Review of an antibody Fv against an Actinomycetes macro domain-containing protein

The binder covers a patch of loops, helix and strand on a macro domain-containing protein from Actinomycetes. At its centre is a loop with acidic side chains, prolines and exposed backbone. All structures and binding outcomes here are computed, and no experiment stands behind them.

Target sequence: MVVIEVVRGDITEENVDAVVTAANESLLGGGGVDGAVHRAAGPRLAEAGAAIGPCLPGDAMATPAFDLDPPIRHVIHTVGPVWEGGDQGEAEVLASCYRRSVQVAEELGARSMAFPAIATGVYGYPAD

Starting Fv: VH: EVQLVESGGGLVQPGGSLRLSCAASGFISSSNKMHWVRQAPGKGLEWVASIRIKRQIASYADSVKGRFTISADTSKNTAYLQMNSLRAEDTAVYYCARADSYGRTYWGQGTLVTVSS VL: DIQMTQSPSSLSASVGDRVTITCRASQSIYSELAWYQQKPGKAPKLLIYSATSLQSGVPSRFSGSRSGTDFTLTISSLQPEDFATYYCQQTLSPPWTFGQGTKVEIK

Backbone model:
């Protein structure tokens, strides 16, 4: 059973197992939500991203959450589409970001996760 | 670069209380974590408690939950471990450790806590 | 909770020997593992952090490696000062558990 909540707040302060960041392909950090995640998690986040990157648009990869732990154990880096005119390819890439992020969280055994964007969603999974 | 000094150990009866202090010299980033790790005589290392300084979020080993409380006073660069309802099995050398944002740890020399009738 | 299974519990070796100590995590911890050396009456000393990173001031004969959830500490040529007890610790998330320890003794 999945519980979804929409909350307004700082994703780096959510009480979840994993947070998703809107990364660029290099996984080295950027502005916006990704910048905030990198600042809060500390310098090893970029080092870990460099070790596993690059990450293609529509895909997701995980690193430790470093200084965000506890309670956040994982950062899931997903790369959205570059918007070029609004053809249907961008929407499919964005949907892939969400699917891959959830798959990665499940593989890690995360029981809850938070997504950024216009509204922050929090997903919880039933324990055992 | 950062030195840690534990204090507050001693002899106490079962059911008693002690408060340990861990004073850090030098600069400690608010992004750091502070830990208490104990070692019973002749035994291995056992993690006891930690606090994430920035958010003051504490975590505890199952063996001490409800009896021990970790806290930190960032203005004094000091962490504390309040130990209540002490048992004989809590007898150990208690180490304070600091973890930085790069995964390195720095340790004090320990303080002995003995719980005996 | 993440369990750390360390082996062996003890070993005997001669100066100059290559020594390996292993830890296995019960689940993925990425490279979030530390190795410590401890001598009697002393605090633990950090040798390796992040599975493979050598702490400043630690001799280069110490190295760490990772294969999945299996982690290895290697001493390439054992020296007299290396007779001690060694511990691994997972450093990913609480509870920040230690392995059981490996005592390295003179053969």
């Amino acid at each position: 059973m999945v519980v979804i909540e929409v909350v307004r707040g700082d994703i780096t302060e959510e009480n979840v197992d994993a947070v998703v960041t809107a990364a660029n392909e290099s996984l080295l950090g950027g502005g916006g939500v990704d910048g905030a995640v990198h600042r809060a998690a500390g310098p090893r986040l970029a080092e870990a991203g460099a070790a596993i990157g690059p990450c293609l648009p529509g895909d997701a990869m995980a690193t430790p959450a470093f200084d965000l732990d506890p309670p956040i154990r994982h950062v899931i880096h997903t790369v959205g589409p570059v918007w070029e005119g609004g053809d249907q390819g961008e929407a499919e890439v964005l949907a892939s970001c969400y699917r891959r992020s959830v798959q990665v969280a499940e593989e890690l055994g995360a029981r809850s996760m938070a997504f950024p964007a216009i509204a922050t969603g929090v997903y919880g999974y039933p324990a055992d | 670069e950062v030195q840690l000094v534990e204090s507050g150990g001693g002899l106490v009866q079962p059911g008693g209380s002690l408060r340990l202090s861990c004073a850090a010299s030098g600069f400690i980033s608010s992004s750091n974590k502070m830990h208490w790790v104990r070692q019973a005589p002749g035994k291995g290392l056992e993690w006891v408690a930690s606090i994430r300084i920035k958010r003051q979020i504490a975590s505890y080993a199952d063996s001490v939950k409800g009896r021990f409380t970790i806290s930190a006073d960032t203005s004094k660069n000091t962490a504390y471990l309040q130990m209540n309802s002490l048992r004989a099995e809590d007898t150990a050398v208690y180490y304070c450790a600091r973890a930085d944002s790069y995964g390195r740890t720095y340790w004090g020399q320990g303080t002995l806590v003995t719980v005996s009738s | 909770d993440i369990q750390m299974t360390q082996s062996p519990s003890s070993l005997s070796a001669s100066v100059g020997d290559r020594v390996t100590i292993t830890c296995r995590a019960s689940q993925s911890i990425y490279s979030e593992l530390a190795w410590y050396q401890q001598k009697p009456g002393k605090a633990p000393k950090l040798l390796i952090y992040s599975a493979t990173s050598l702490q400043s001031g630690v001799p280069s004969r110490f190295s760490g490696s990772r294969s999945g959830t299996d982690f290895t500490l290697t001493i390439s040529s054992l020296q007299p000062e290396d007779f001690a007890t060694y511990y691994c610790q997972q450093t990913l998330s609480p509870p920040w558990t230690f392995g059981q320890g490996t005592k390295v003794e003179i053969k």

Binder residues carry H: for the heavy chain or L: for the light, and target residues have no prefix. Numbering is sequential along each chain.

At the start, H:Lys33 and H:Arg52 hydrogen bond to the backbone of the loop from Phe66 to Pro70, and H:Arg55 reaches Glu13. CDR-H3 lies against Pro43, L:Glu32 pairs with Arg44, and L:Tyr30 and L:Leu92 cover Pro64.

Trial 1 makes H:Ser101Met in CDR-H3, and predicted affinity is far lower. The serine rests on Pro43, hydrogen bonds to Asp67 and bonds through its backbone to Arg44. Methionine is longer and has no hydroxyl, so it probably loses the Asp67 bond and crowds the site, though the variant cannot be placed reliably. The starting Fv remains the working design.

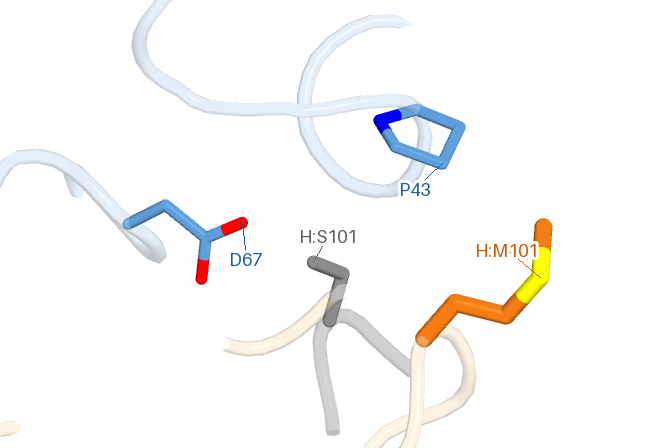
H:Ser101Met beside Pro43 and Asp67, with the old side chain gray, the new one orange and target residues blue. These views use one predicted model apiece and draw its polar contacts as dashes; some don't hold up in repeat predictions, and the text doesn't count them.

Trial 2 combines H:Tyr102Asp with L:Glu32Val and is far inferior by the score. The tyrosine lies on Pro43, while the glutamate forms a salt bridge with Arg44 and touches Pro64 and Phe66. No dependable binding arrangement emerges for the variant. Valine cannot pair with arginine and aspartate is a poor cover for proline, so either replacement could be responsible. Both are dropped.

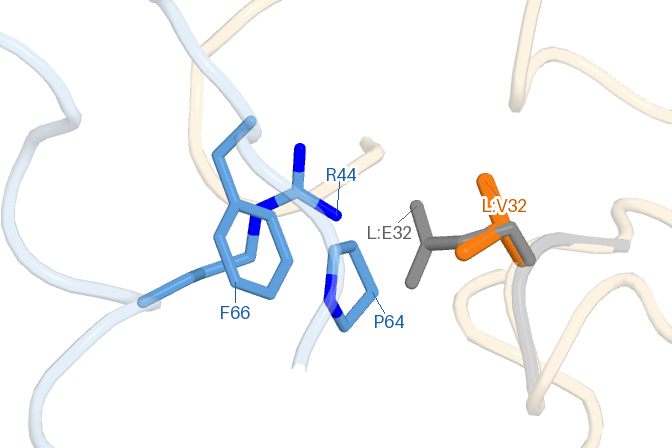
L:Glu32Val near Arg44, Pro64 and Phe66, with the variant laid onto the earlier design's pose.

With L:Ser53Lys in trial 3, predicted affinity is higher. This CDR-L2 serine has no lasting contact, whereas lysine reaches Glu47 and forms a salt bridge. Elsewhere L:Ser93 gains a hydrogen bond to Asp69, and L:Tyr30 loses its Ala62 contact and its bonds to His74 and the Thr63 backbone. The new charge pair seems to outweigh those losses, and the lysine joins the working design.

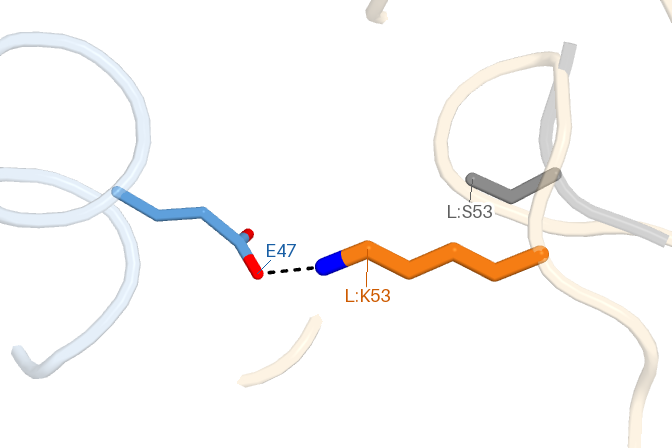
L:Ser53Lys shown with Glu47.

Trial 4, L:Pro94Arg in CDR-L3, leaves predicted affinity about level. Proline only grazes Asp69, while arginine forms a salt bridge with it and leans on Pro70. However, the new positive charge sits near Arg73, and the bond from L:Ser93 to Asp69 disappears. These effects may cancel, and the proline stays.

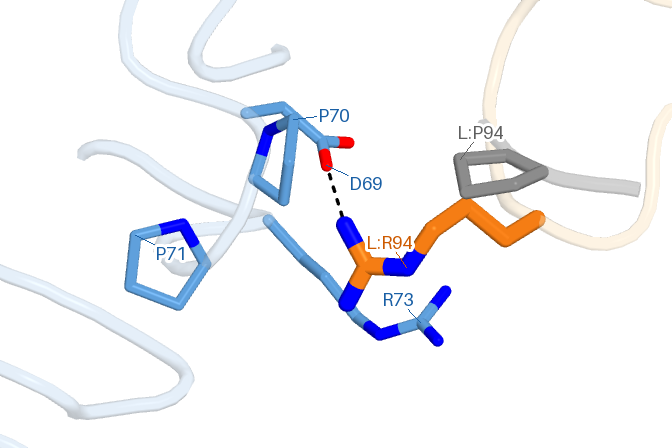
L:Pro94Arg among Asp69, Pro70, Pro71 and Arg73.

In trial 5, H:Ile57Tyr proves far inferior by the score. The CDR-H2 isoleucine sits against Pro70, and tyrosine extends that contact to Pro71. Yet H:Arg52 loses its hydrogen bond to the Leu68 backbone, and L:Ser93 its bond to Asp69. The larger ring may push the target loop away from its polar partners. Isoleucine is retained.

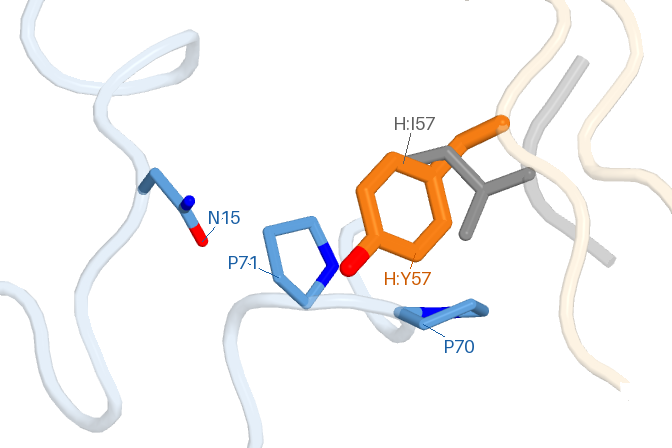
H:Ile57Tyr with Asn15, Pro70 and Pro71.

Trial 6 pairs H:Arg55Asn with H:Asp100Gln, giving much lower predicted affinity. In the working design the arginine hydrogen bonds to Asn15 and the aspartate just brushes Arg44. Asparagine may be too short to reach, and glutamine removes a negative charge near Arg44. The variant's placement is too uncertain to confirm either idea, and neither replacement is kept.

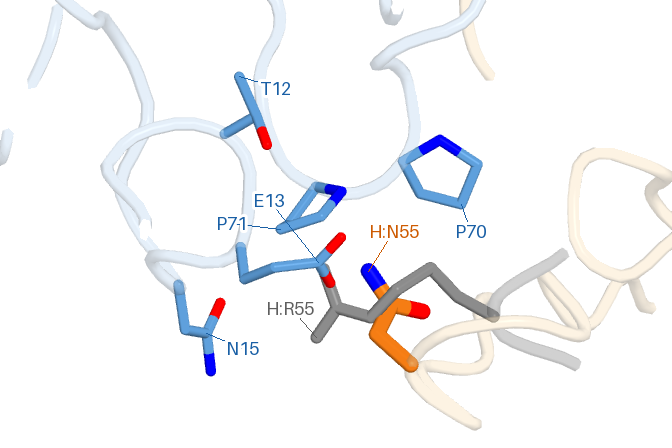
H:Arg55Asn near Thr12, Glu13, Asn15, Pro70 and Pro71.

Trial 7 introduces H:Ala99Leu and L:Thr91Ile, and the result is superior by the score. Neither original residue, in CDR-H3 and CDR-L3 respectively, holds a steady target contact. Nor does the leucine, while the isoleucine only skims Arg44 and L:Ser93 loses its Asp69 bond. The contacts do not explain the gain, although larger hydrophobic side chains might brace the binder's own loops. Both are carried forward.

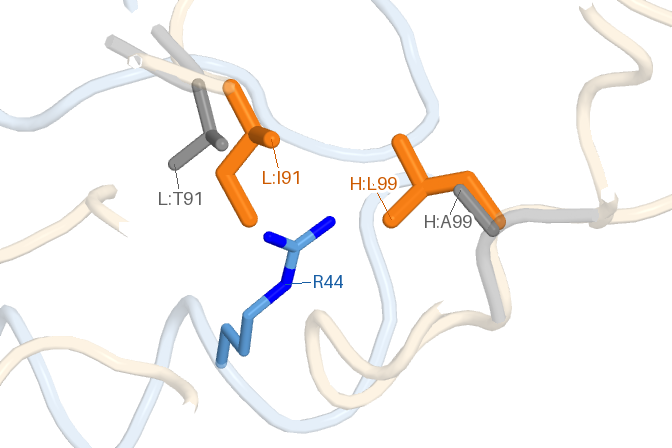
L:Thr91Ile and H:Ala99Leu shown with Arg44.

For H:Arg52Lys with H:Tyr102Arg, trial 8, predicted affinity is lower. Lysine preserves the hydrogen bonds to the backbone of Asp67, Leu68 and Pro70, but gives up arginine's packing against Leu68. The new H:Arg102 still meets Pro43, while H:Ser101 ceases to. Looser packing in either place could account for the decline, and the working design is unchanged.

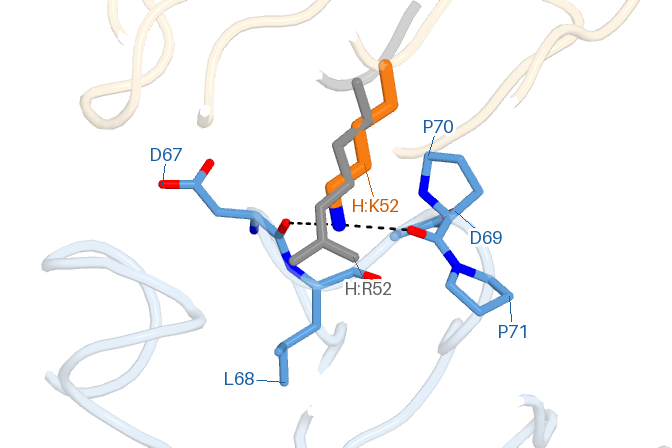
H:Arg52Lys beside the target loop from Asp67 to Pro71.

Trial 9 applies L:Pro94Arg to the updated working design and is roughly equal by the score. A glancing contact with Asp69 again becomes a salt bridge, and H:Lys54 gains one with Glu13. Exposed charge pairs may repay little more than the cost of shedding water. The replacement is not adopted here.

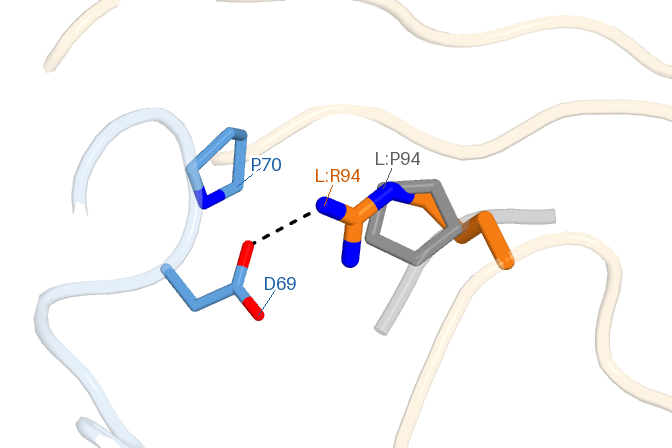
L:Pro94Arg with Asp69 and Pro70.

H:Gly103Ser, in trial 10, is inferior by the score. The CDR-H3 glycine scarcely meets Arg44, and serine adds a hydrogen bond to it, so the contacts alone do not account for the loss. The loop may need glycine's backbone freedom or its small size. Glycine stays.

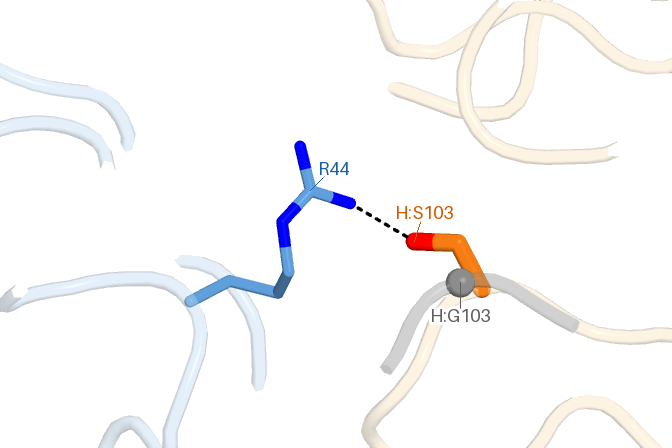
H:Gly103Ser next to Arg44.

Trial 11 brings L:Tyr30Trp together with L:Pro94Arg, and predicted affinity comes out higher. In CDR-L1 the tyrosine covers Thr63 and Pro64, while tryptophan also spreads over Ala48, Ile52 and Ala62. The arginine pairs with Asp69 and rests on Pro70, and H:Lys54 pairs with Glu13. Since L:Pro94Arg alone is neutral on this same design, the gain probably comes from the broad indole covering a nonpolar patch, with or without help from the arginine. Both enter the working design.

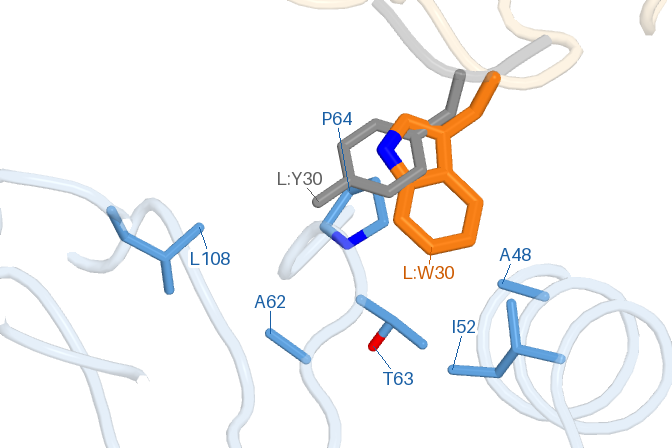
L:Tyr30Trp with Ala48, Ile52, Ala62, Thr63, Pro64 and Leu108.

After H:Ser31Thr in trial 12, predicted affinity is essentially unchanged. The CDR-H1 serine has no stable contact and threonine only just reaches Asp67, suggesting that an extra methyl matters little at this edge. Serine is kept.

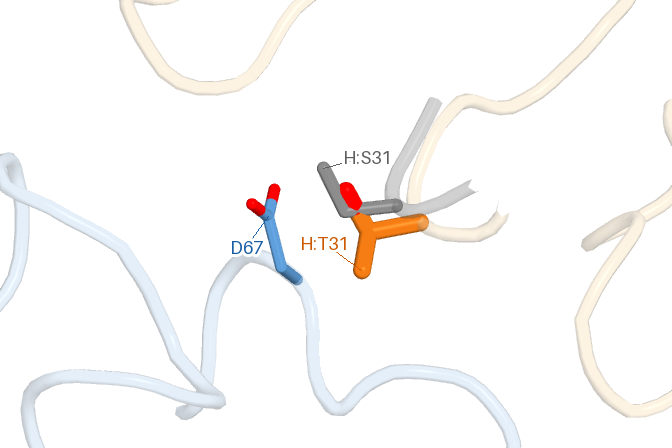
H:Ser31Thr near Asp67.

Trial 13 tests H:Arg52Leu with H:Ser101Tyr, a pair that is far inferior by the score. Leucine still touches Pro70 but cannot supply arginine's hydrogen bonds to the loop backbone. Tyrosine keeps the Pro43 contact and the backbone bond to Arg44, yet presses against Asp67 without bonding to it. H:Lys54 and H:Arg55 also lose their salt bridges to Glu13. The lost polar contacts are a likely cause, though the replacements cannot be judged separately. Both are discarded.

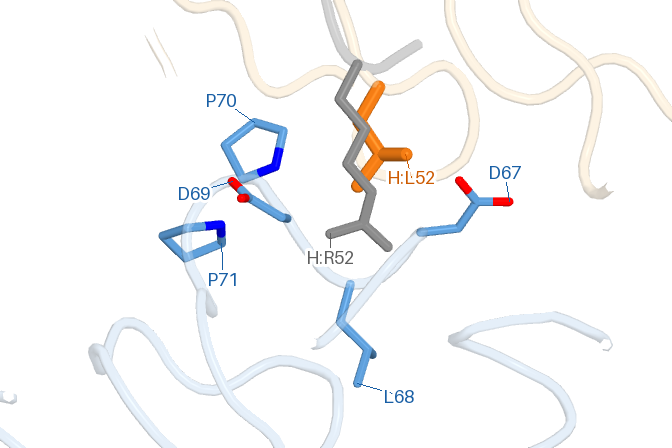
H:Arg52Leu beside the target loop from Asp67 to Pro71.

In trial 14, H:Ser59Thr and L:Lys53Phe give lower predicted affinity. Threonine turns a faint CDR-H2 contact with Pro70 into closer packing, but phenylalanine loses the Glu47 salt bridge and finds no steady partner. L:Arg94 also ends up near the like charge of Arg73. Losing the bridge is a plausible cause given trial 3, although the threonine is untested alone. Neither is kept.

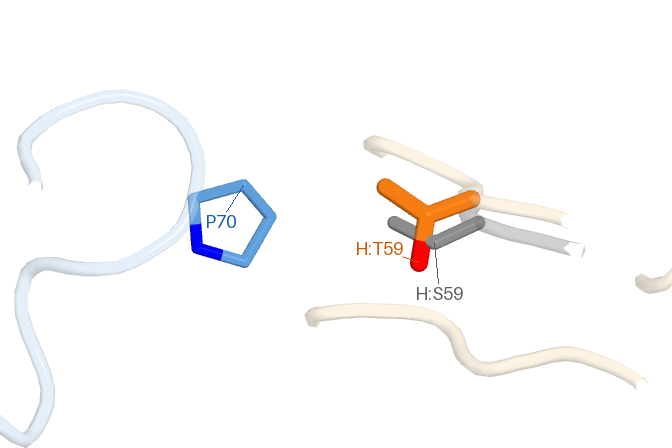
H:Ser59Thr shown with Pro70.

The best design is that of trial 11, carrying H:Ala99Leu, L:Tyr30Trp, L:Ser53Lys, L:Thr91Ile and L:Pro94Arg. Its predicted affinity is far higher than that of the start, and its interface is modelled with confidence.

Final Fv: VH: EVQLVESGGGLVQPGGSLRLSCAASGFISSSNKMHWVRQAPGKGLEWVASIRIKRQIASYADSVKGRFTISADTSKNTAYLQMNSLRAEDTAVYYCARLDSYGRTYWGQGTLVTVSS VL: DIQMTQSPSSLSASVGDRVTITCRASQSIWSELAWYQQKPGKAPKLLIYSATKLQSGVPSRFSGSRSGTDFTLTISSLQPEDFATYYCQQILSRPWTFGQGTKVEIK

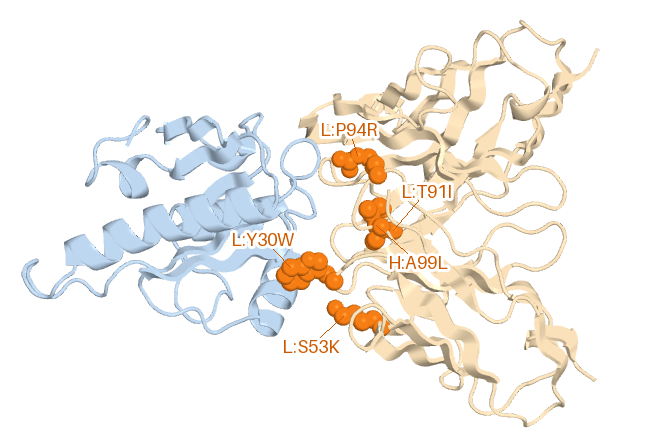
The whole final complex, with the target pale blue, the binder pale orange and side chains that differ from the start as orange spheres.

The predictions favor a binder that holds the Phe66 to Pro70 loop through hydrogen bonds, with long basic side chains at H:Lys33 and H:Arg52 for its backbone and a small hydroxyl at H:Ser101 for Asp67. Around this core they favor complementary charges, most clearly L:Lys53 facing Glu47, and with less direct support L:Glu32 facing Arg44 and H:Arg55 near Glu13 and Asn15. Nonpolar cover should match the space: a broad aromatic at L:Trp30, a compact aliphatic at H:Ile57 and probably a ring at H:Tyr102. H:Leu99 and L:Ile91 are favored as a pair, for reasons that remain unclear.

The predictions argue against bulk at H:Ser101, tyrosine in place of H:Ile57, serine in place of H:Gly103, and stripping away the established charged partners. An added contact is not enough by itself, since a new salt bridge to Asp69 leaves predicted affinity level and a new hydrogen bond to Arg44 accompanies a fall.